# Minibinder design against a Chryseobacterium PLAT domain-containing protein

Target sequence: MPKVSIKNSQSASDLKVYETDVKSLADLLVYKTNSKLKAEANEAFWYIEKFDTFSDLDVYFSDSKATADVLVHFVSDDGSAGWQSEHRLKGKLTKI

Starting binder, 64 residues: SEEDLLDMAELGMSLEELRYFRAKARTAKAEGPEAIRQAKYTIRLYFMDQPRAARDRFIRRILN

Structure prediction before any mutation:
């Protein structure tokens, strides 16, 4: 259900993300949606919060795969979005 | 400004959104390169559906 806010520091974030341009390396293919309803329905659909308002998931973009919690590739098609393999975070990309 | 109006038109950005990103850019530049990198990611993702040239020009204008 992720309404996502991007944080300037790792300590302020819930999730450290490494963006890869190599689709086959990604743990998760993410579709950026302009619909909060779509984002609520699928953890692979991310709505990017503006104005630093309430968010479900605070993300930091890591410059290192070694420090990242998840490798992400952004896709332009919502049908392509989803987890590509078993992962410890599957089903957990929301705040409680 | 004319540049602000161009960015707003090309990116479908409201005045409120423009003010937000300009403030975020000023804060990021004060905090350093890591904050700048995160601000660039924010803008890139927020306007991912818009023309790349327009998005990148906006990023250059407010973060450089």
């Amino acid at each position: 259900m992720p309404k996502v806010s991007i944080k300037n520091s790792q300590s302020a974030s819930d999730l450290k993300v490494y963006e890869t341009d190599v689709k086959s390396l990604a743990d998760l293919l993410v579709y950026k949606t302009n619909s909060k309803l779509k984002a609520e329905a699928n953890e692979a659909f991310w709505y990017i919060e503006k104005f630093d308002t309430f968010s479900d998931l605070d993300v930091y973009f890591s410059d290192s795969k070694a420090t990242a919690d998840v490798l992400v590739h952004f896709v332009s098609d919502d049908g392509s979005a989803g987890w590509q393999s078993e992962h410890r975070l599957k089903g957990k990309l929301t705040k409680i | 400004s004319e540049e602000d109006l161009l960015d707003m038109a090309e990116l479908g950005m409201s005045l409120e959104e423009l003010r937000y990103f300009r403030a975020k850019a000023r804060t990021a530049k004060a905090e350093g390169p890591e904050a700048i990198r995160q601000a660039k990611y924010t803008i890139r993702l927020y306007f991912m559906d818009q023309p790349r040239a327009a998005r990148d020009r906006f990023i250059r204008r407010i973060l450089n």

The site combines target strand residues I6, K7, E19, Y60, F61 and F74 with loop residues N8, K32, N34, I48, K50, F51, S62 and D63. The starting binder meets it with helix 2, helix 3 and the following loop. Every structure and binding change here is computed from a model of the interface, and none is measured. Each mutant is made from, and compared with, the best design so far, called the template. Substitutions are always in the binder.

## 1. Position 17

On the model's reading, E to D at position 17 is a gain for binding. In helix 2, E17 packs against target K50 and forms a salt bridge with it. The shorter D17 gives up the packing but keeps the bridge. Elsewhere, binder Y41 gains a hydrogen bond to target E19, binder Q38 reaches target I6, and binder Y20 loses its hydrogen bond to target D52. The benefit may come from this resettling of the interface. The mutant becomes the template.

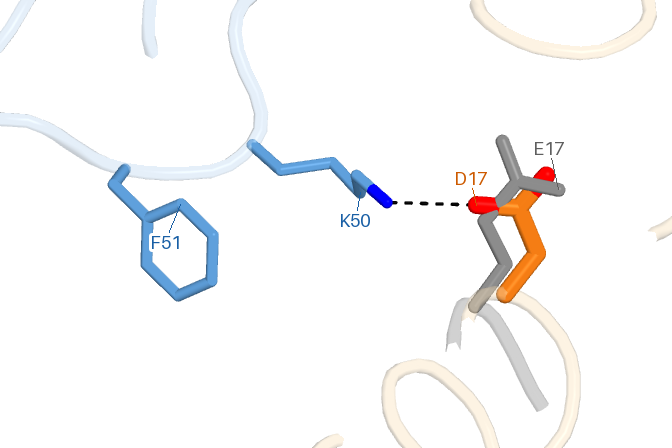
E to D at position 17 beside target K50 and F51, with the old side chain gray, the new one orange and target residues blue. Each close-up shows one of several predicted models, with close polar atoms joined by dashes; the discussion ignores those that don't recur across predictions.

## 2. Positions 34, 35 and 41

The mutant with E to M at position 34, A to L at 35 and Y to V at 41 is predicted to be a far weaker binder than the template. All three lie in helix 3, where E34 hydrogen-bonds to target Y60, A35 rests on target N8, and Y41 engages target E19 and F61. The replacements cannot make side-chain hydrogen bonds, and leucine may crowd N8. With no reliable placement for the mutant, these remain guesses. The template stands.

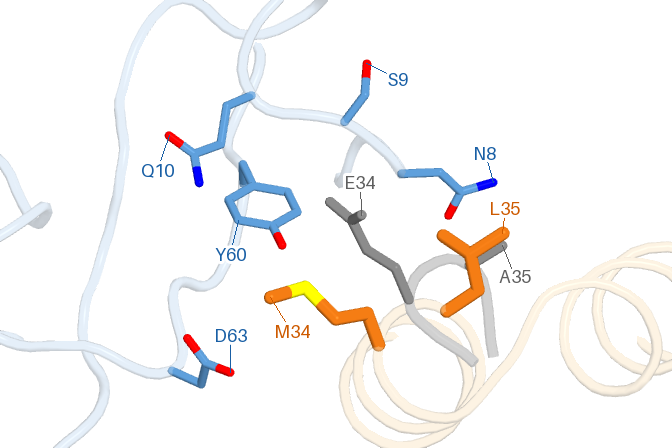
E to M at position 34 and A to L at 35, near target N8, Y60 and D63.

## 3. Positions 20, 24, 35 and 41

In this model, Y to F at position 20, K to R at 24, A to L at 35 and Y to T at 41 appear to leave the binder much worse at binding. In the template, Y20 lies against target K50 and F51 and hydrogen-bonds to the K50 backbone, while K24 only grazes target I6. Phenylalanine lacks the hydroxyl for that bond, and threonine is probably too short to replace Y41. No dependable pose emerges, and none of the four is kept.

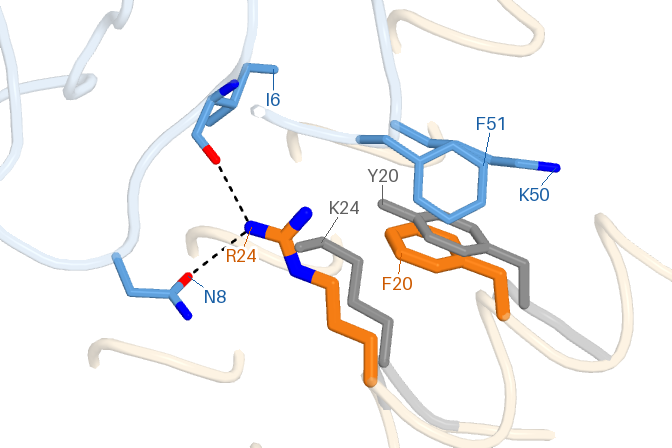
Y to F at position 20 and K to R at 24, with target I6, N8, K50 and F51.

## 4. Positions 35, 41, 45 and 46

As a result of A to K at position 35, Y to F at 41, L to M at 45 and Y to L at 46, much predicted affinity is lost. Binder L45 normally sits on a hydrophobic patch of target I48, F61 and F74, with binder Y46 against target I48 and K50. The mutant reshapes this packing, removes the Y41 hydroxyl and puts a long side chain beside target N8. The model cannot place it confidently, so no single cause stands out. It is dropped.

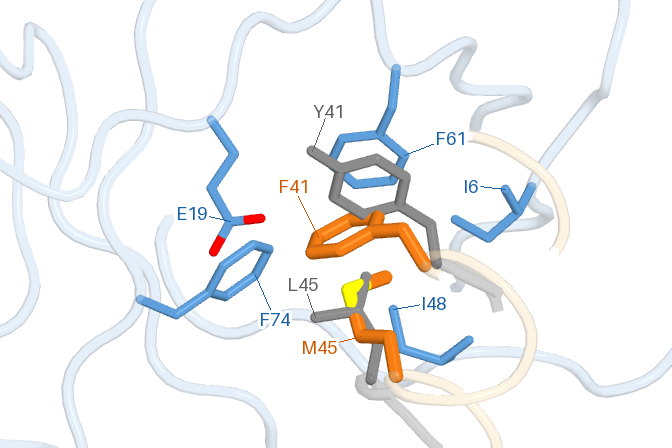
L to M at position 45 and Y to F at 41, among target E19, I48, F61 and F74.

## 5. Positions 38, 41, 46 and 48

Taken together, Q to R at position 38, Y to R at 41, Y to F at 46 and M to R at 48 are a predicted loss for binding. In the template, Q38 packs among target I6, K7, N8, Y60 and F61, and M48 covers target K32 and F74. The mutant docks differently: R38 pairs with target D14 and D58, R41 also with D14, F46 lies on target R88 and L89, and R48 reaches target K92, T94 and K95. The added positive charge may favor the acidic patch, but the new contacts apparently do not make up for the old. The template is unchanged.

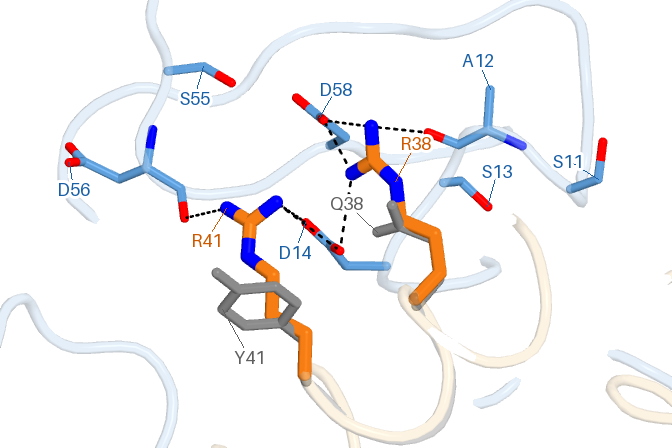
Q to R at position 38 and Y to R at 41 near target A12, D14, D56 and D58, with the old binder overlaid on the new pose.

## 6. Positions 31 and 56

Set against the template, the mutant with E to L at position 31 and D to A at 56 is a stronger binder in the prediction. At the end of helix 2, E31 hydrogen-bonds to target N8, which L31 merely brushes. Position 56, in helix 4, has no lasting target contact either way. The contacts do not explain the gain, though removing acidic residues or favoring helix formation might. Both substitutions are carried forward.

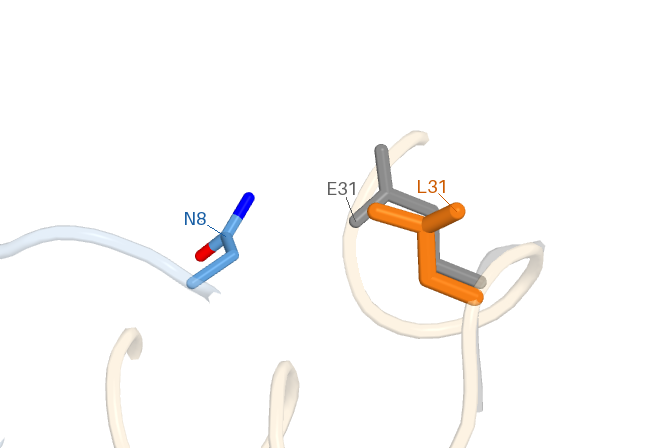
E to L at position 31, beside target N8.

## 7. Position 45

In this model, L to F at position 45 appears to leave the binder far worse at binding. L45 fits against target I48, F61 and F74, whereas the F45 mutant finds no convincing pose. Both side chains are hydrophobic, so the likely problem is shape: a broad, rigid ring may not fit where leucine does. The template keeps L45.

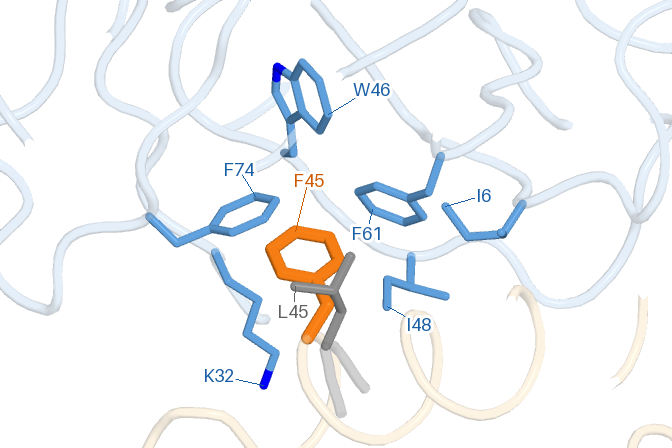
L to F at position 45, surrounded by target W46, I48, F61 and F74.

## 8. Positions 38, 46 and 49

With Q to A at position 38, Y to N at 46 and D to G at 49, predicted affinity falls sharply. Alanine cannot reproduce the packing of Q38 or its hydrogen bond to the target F61 backbone. Asparagine offers target I48 and K50 less surface than Y46 does. Glycine removes the loop carboxylate that pairs with target K32 and hydrogen-bonds to target N34. Any of these could matter, and the pose is uncertain. The mutant is set aside.

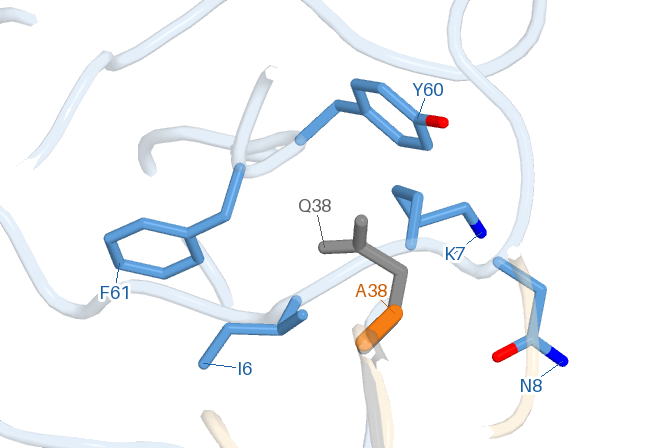
Q to A at position 38 near target I6, K7, N8, Y60 and F61, with the mutant overlaid on the template's pose.

## 9. Positions 34, 38 and 49

By the model's estimate, E to Q at position 34, Q to E at 38 and D to S at 49 are a large loss for binding. Glutamate matches Q38 in size but lacks the amide donor that suits a backbone carbonyl, such as that of target F61. Serine cannot form the salt bridge to target K32, while Q34 could in principle still bond to target Y60. No trustworthy pose is available to check this, and the template stays.

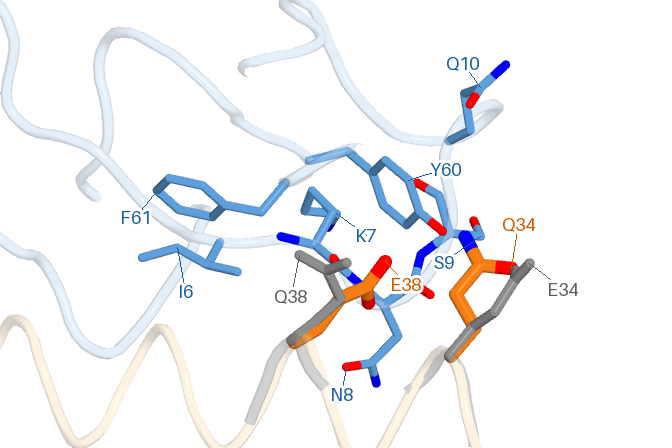
Q to E at position 38 and E to Q at 34 near target N8, Y60 and F61, with the mutant overlaid on the template's pose.

## 10. Positions 15, 31, 41 and 48

The mutant with L to E at position 15, L to E at 31, Y to R at 41 and M to A at 48 is expected to bind far more weakly than the template. L15 makes no regular target contact, and position 31 simply reverts. The likelier causes are losing the Y41 ring from target F61 and the M48 side chain from target K32 and F74, although the model settles on no clear pose. Nothing is carried forward.

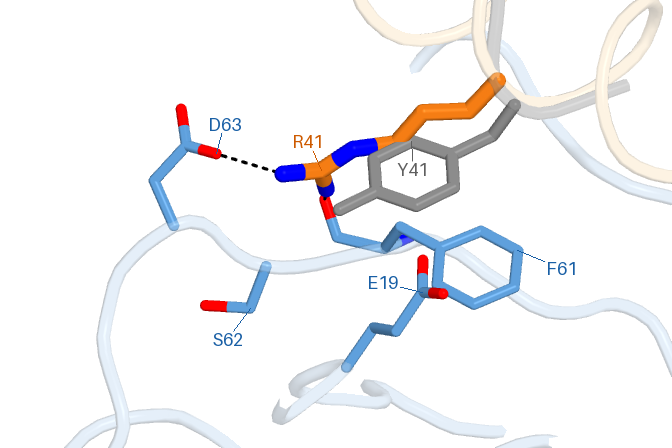
Y to R at position 41, with target E19, F61, S62 and D63.

## 11. Positions 20 and 46

In this model, Y to R at position 20 and Y to K at 46 appear to make binding much worse. Both tyrosines pack against target K50, with Y20 also on target F51 and Y46 on target I48. Rings suit the hydrocarbon stem of a lysine, whereas positive side chains may repel its tip. The mutant cannot be placed with confidence, and both tyrosines remain.

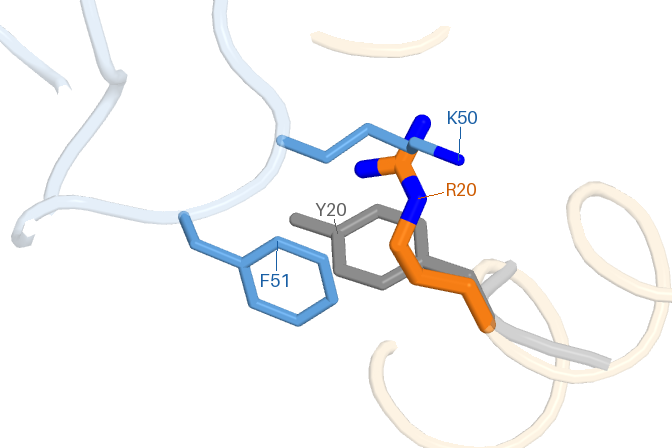
Y to R at position 20 beside target K50 and F51, with the mutant overlaid on the template's pose.

## 12. Positions 2, 5 and 24

As a result of E to P at position 2, L to E at 5 and K to L at 24, predicted affinity is gained. Positions 2 and 5, in helix 1, have no consistent target contact before or after. K24 skims target I6 and N8, and L24 gives up even that. The contacts offer no explanation, so an effect on the binder's own fold is possible. This mutant is the new template.

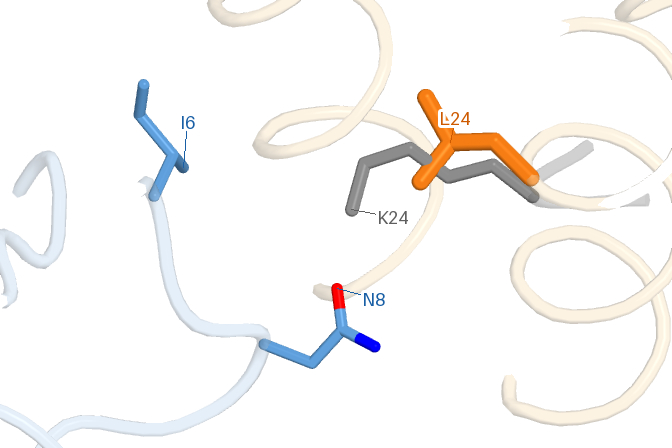
K to L at position 24, with target I6 and N8.

## 13. Positions 20, 35, 38 and 44

The combination of Y to Q at position 20, A to Y at 35, Q to Y at 38 and R to N at 44 is a heavy computed loss for binding. It takes the ring away from target K50 and F51 and removes the salt bridge between binder R44 and target E19. It also puts bulky rings where A35 and Q38 sit close to target N8. Crowding is plausible, but there is no reliable pose to show it. The template is retained.

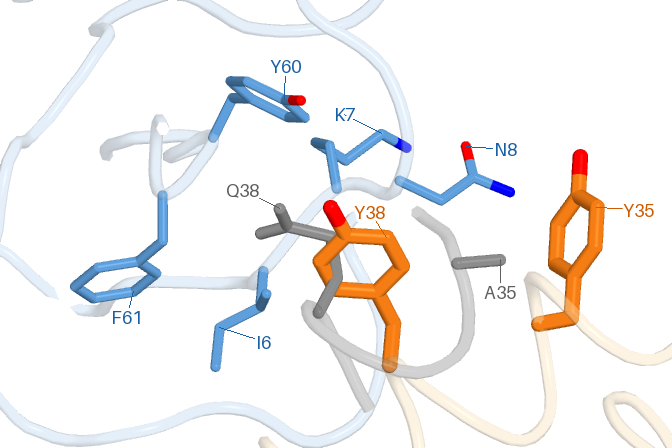
Q to Y at position 38 and A to Y at 35, near target K7, N8, Y60 and F61.

## 14. Positions 7, 34, 50 and 62

Compared with the template, the mutant with D to F at position 7, E to D at 34, Q to L at 50 and I to L at 62 is a stronger predicted binder. Of these, only position 34 regularly contacts the target. D34 loses the hydrogen bond E34 makes to target Y60 and remains near the like charge of target D63. Binder R37 now bonds to Y60, perhaps because the shorter acid leaves it room, though the other substitutions may also contribute. All four enter the template.

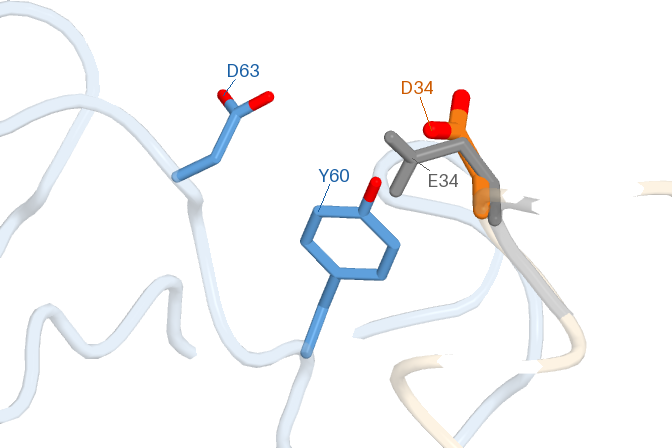
E to D at position 34, beside target Y60 and D63.

## 15. Positions 9, 19 and 40

In this model, A to R at position 9, R to E at 19 and K to R at 40 appear to leave binding about the same. These positions lie in helices 1, 2 and 3, and none holds a contact with the target before or after, which may be why even a charge reversal is tolerated. The template is kept.

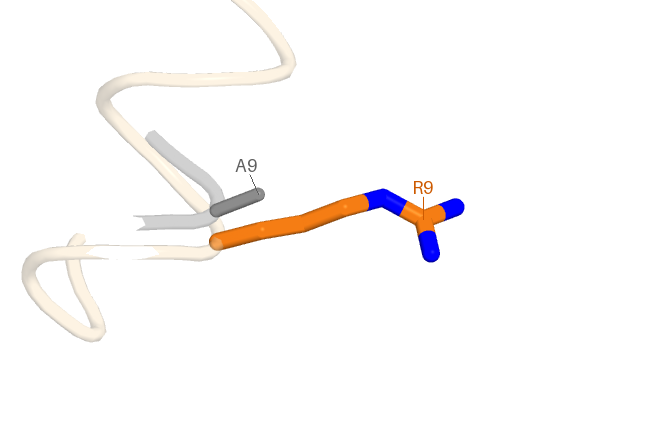
A to R at position 9, with no target residue near enough to draw.

## 16. Position 41

As a result of Y to E at position 41, a great deal of predicted affinity is lost. Y41 hydrogen-bonds to target E19 and packs against both E19 and target F61. E41 still touches F61 but loses the bond and brings a negative charge close to E19. Repulsion probably adds to the cost here. Every earlier mutant lacking Y41 also fares worse, which is consistent with a need for both ring and hydroxyl, although those mutants carry other substitutions. Y41 stays.

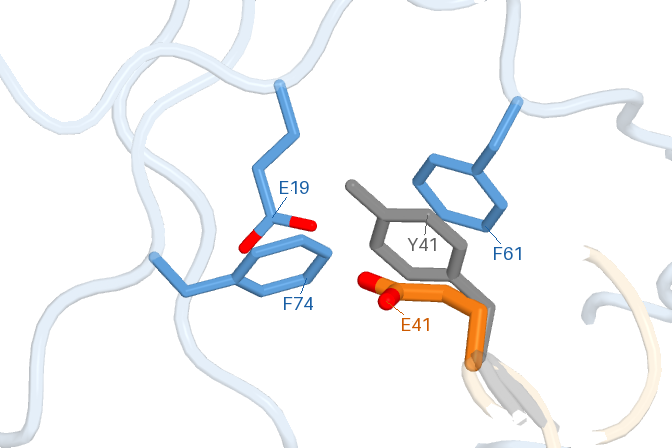
Y to E at position 41, with target E19, F61 and F74.

## 17. Positions 31, 37, 45 and 49

On the model's reading, L to W at position 31, R to P at 37, L to I at 45 and D to P at 49 are a major loss for binding. W31 packs on target N8, as L31 now does. I45 keeps the hydrophobic patch, but the backbone hydrogen bond to target K32 shifts from binder position 45 to M48. P37 loses the hydrogen bonds of R37 to target Y60 and the F61 backbone, along with its salt bridge to target D63. P49 loses the bond to target N34, and binder Y41 lets go of target E19.

These lost polar contacts probably outweigh the relief of binder D34 no longer lying near target D63, and proline may also distort helix 3. The mutant is discarded.

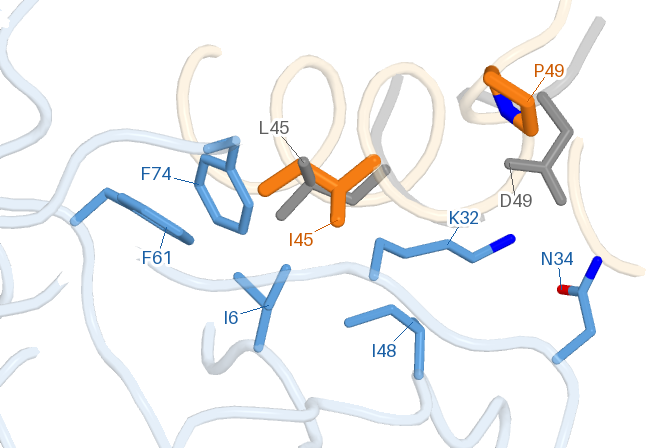
L to I at position 45 and D to P at 49, with target K32, N34, I48, F61 and F74.

## 18. Position 47

Set against the template, the mutant with F to L at position 47 is a much weaker binder in the model. At the end of helix 3, F47 makes only glancing contact with target K32, and L47 makes no persistent contact. That seems too little to explain the result. However, binder Y20 also loses its packing on target F51, suggesting that F47 helps hold the binder's helices in position. F47 is retained.

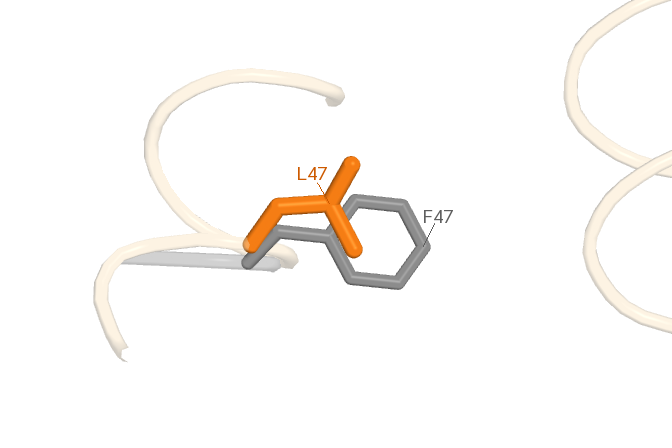
F to L at position 47, with no target residue close enough to show.

## 19. Position 48

In this model, M to Q at position 48 appears to leave the binder far worse at binding. From the loop after helix 3, M48 packs against target K32 and F74, while Q48 keeps only K32. The two side chains are similar in length, so the aromatic face of F74 probably needs a nonpolar partner that can reach it. That also fits the earlier mutants with R or A here. The template keeps M48.

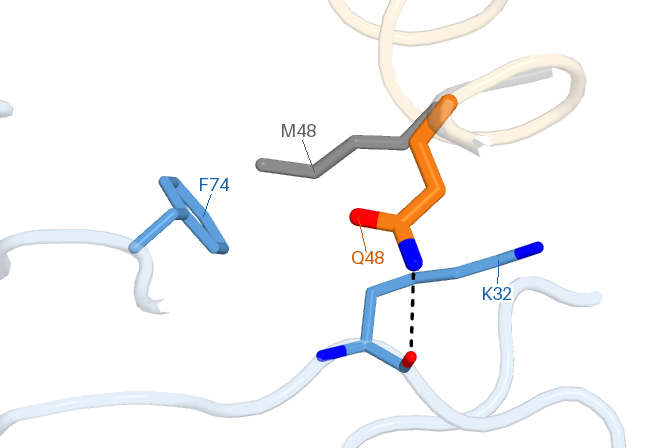
M to Q at position 48, beside target K32 and F74.

## The best design and what the target favors

The best design is mutant 14, which also carries the substitutions of mutants 1, 6 and 12. It is predicted to bind far better than the starting binder, with a confidently modelled interface.

Final sequence: SPEDELFMAELGMSLEDLRYFRALARTAKALGPDAIRQAKYTIRLYFMDLPRAARARFIRRLLN

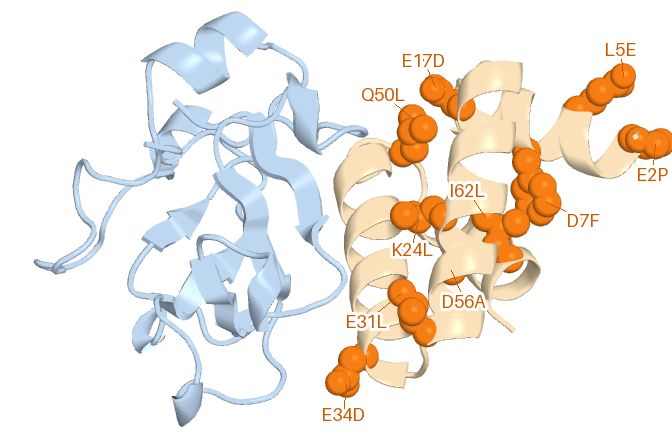
The final complex, with the target pale blue, the binder pale orange and side chains that differ from the start as orange spheres.

The predictions favor keeping the binder's core contacts and refining their surroundings. Single substitutions give the clearest evidence. Position 41 suits a tyrosine that packs on target F61 and bonds to target E19. Position 45 suits leucine against target I48, F61 and F74, and position 48 suits methionine over target F74. F47 appears to support the interface indirectly. At the edge, aspartate is preferred to glutamate at position 17, opposite target K50.

Evidence for the other positions comes from combined substitutions and is less certain. The modelled interface favors tyrosines at 20 and 46 around target K50, a small residue at 35 beside target N8, and glutamine at 38 against the target F61 backbone. Binder R37 and R44 complement target D63 and E19, and binder D49 bonds to target N34.

The predictions argue against an acid at 41, a phenylalanine ring at 45, a polar residue at 48 and leucine in place of F47. More tentatively, they disfavor bulk at 35 and 38, positive charges facing target K50, and proline within helix 3.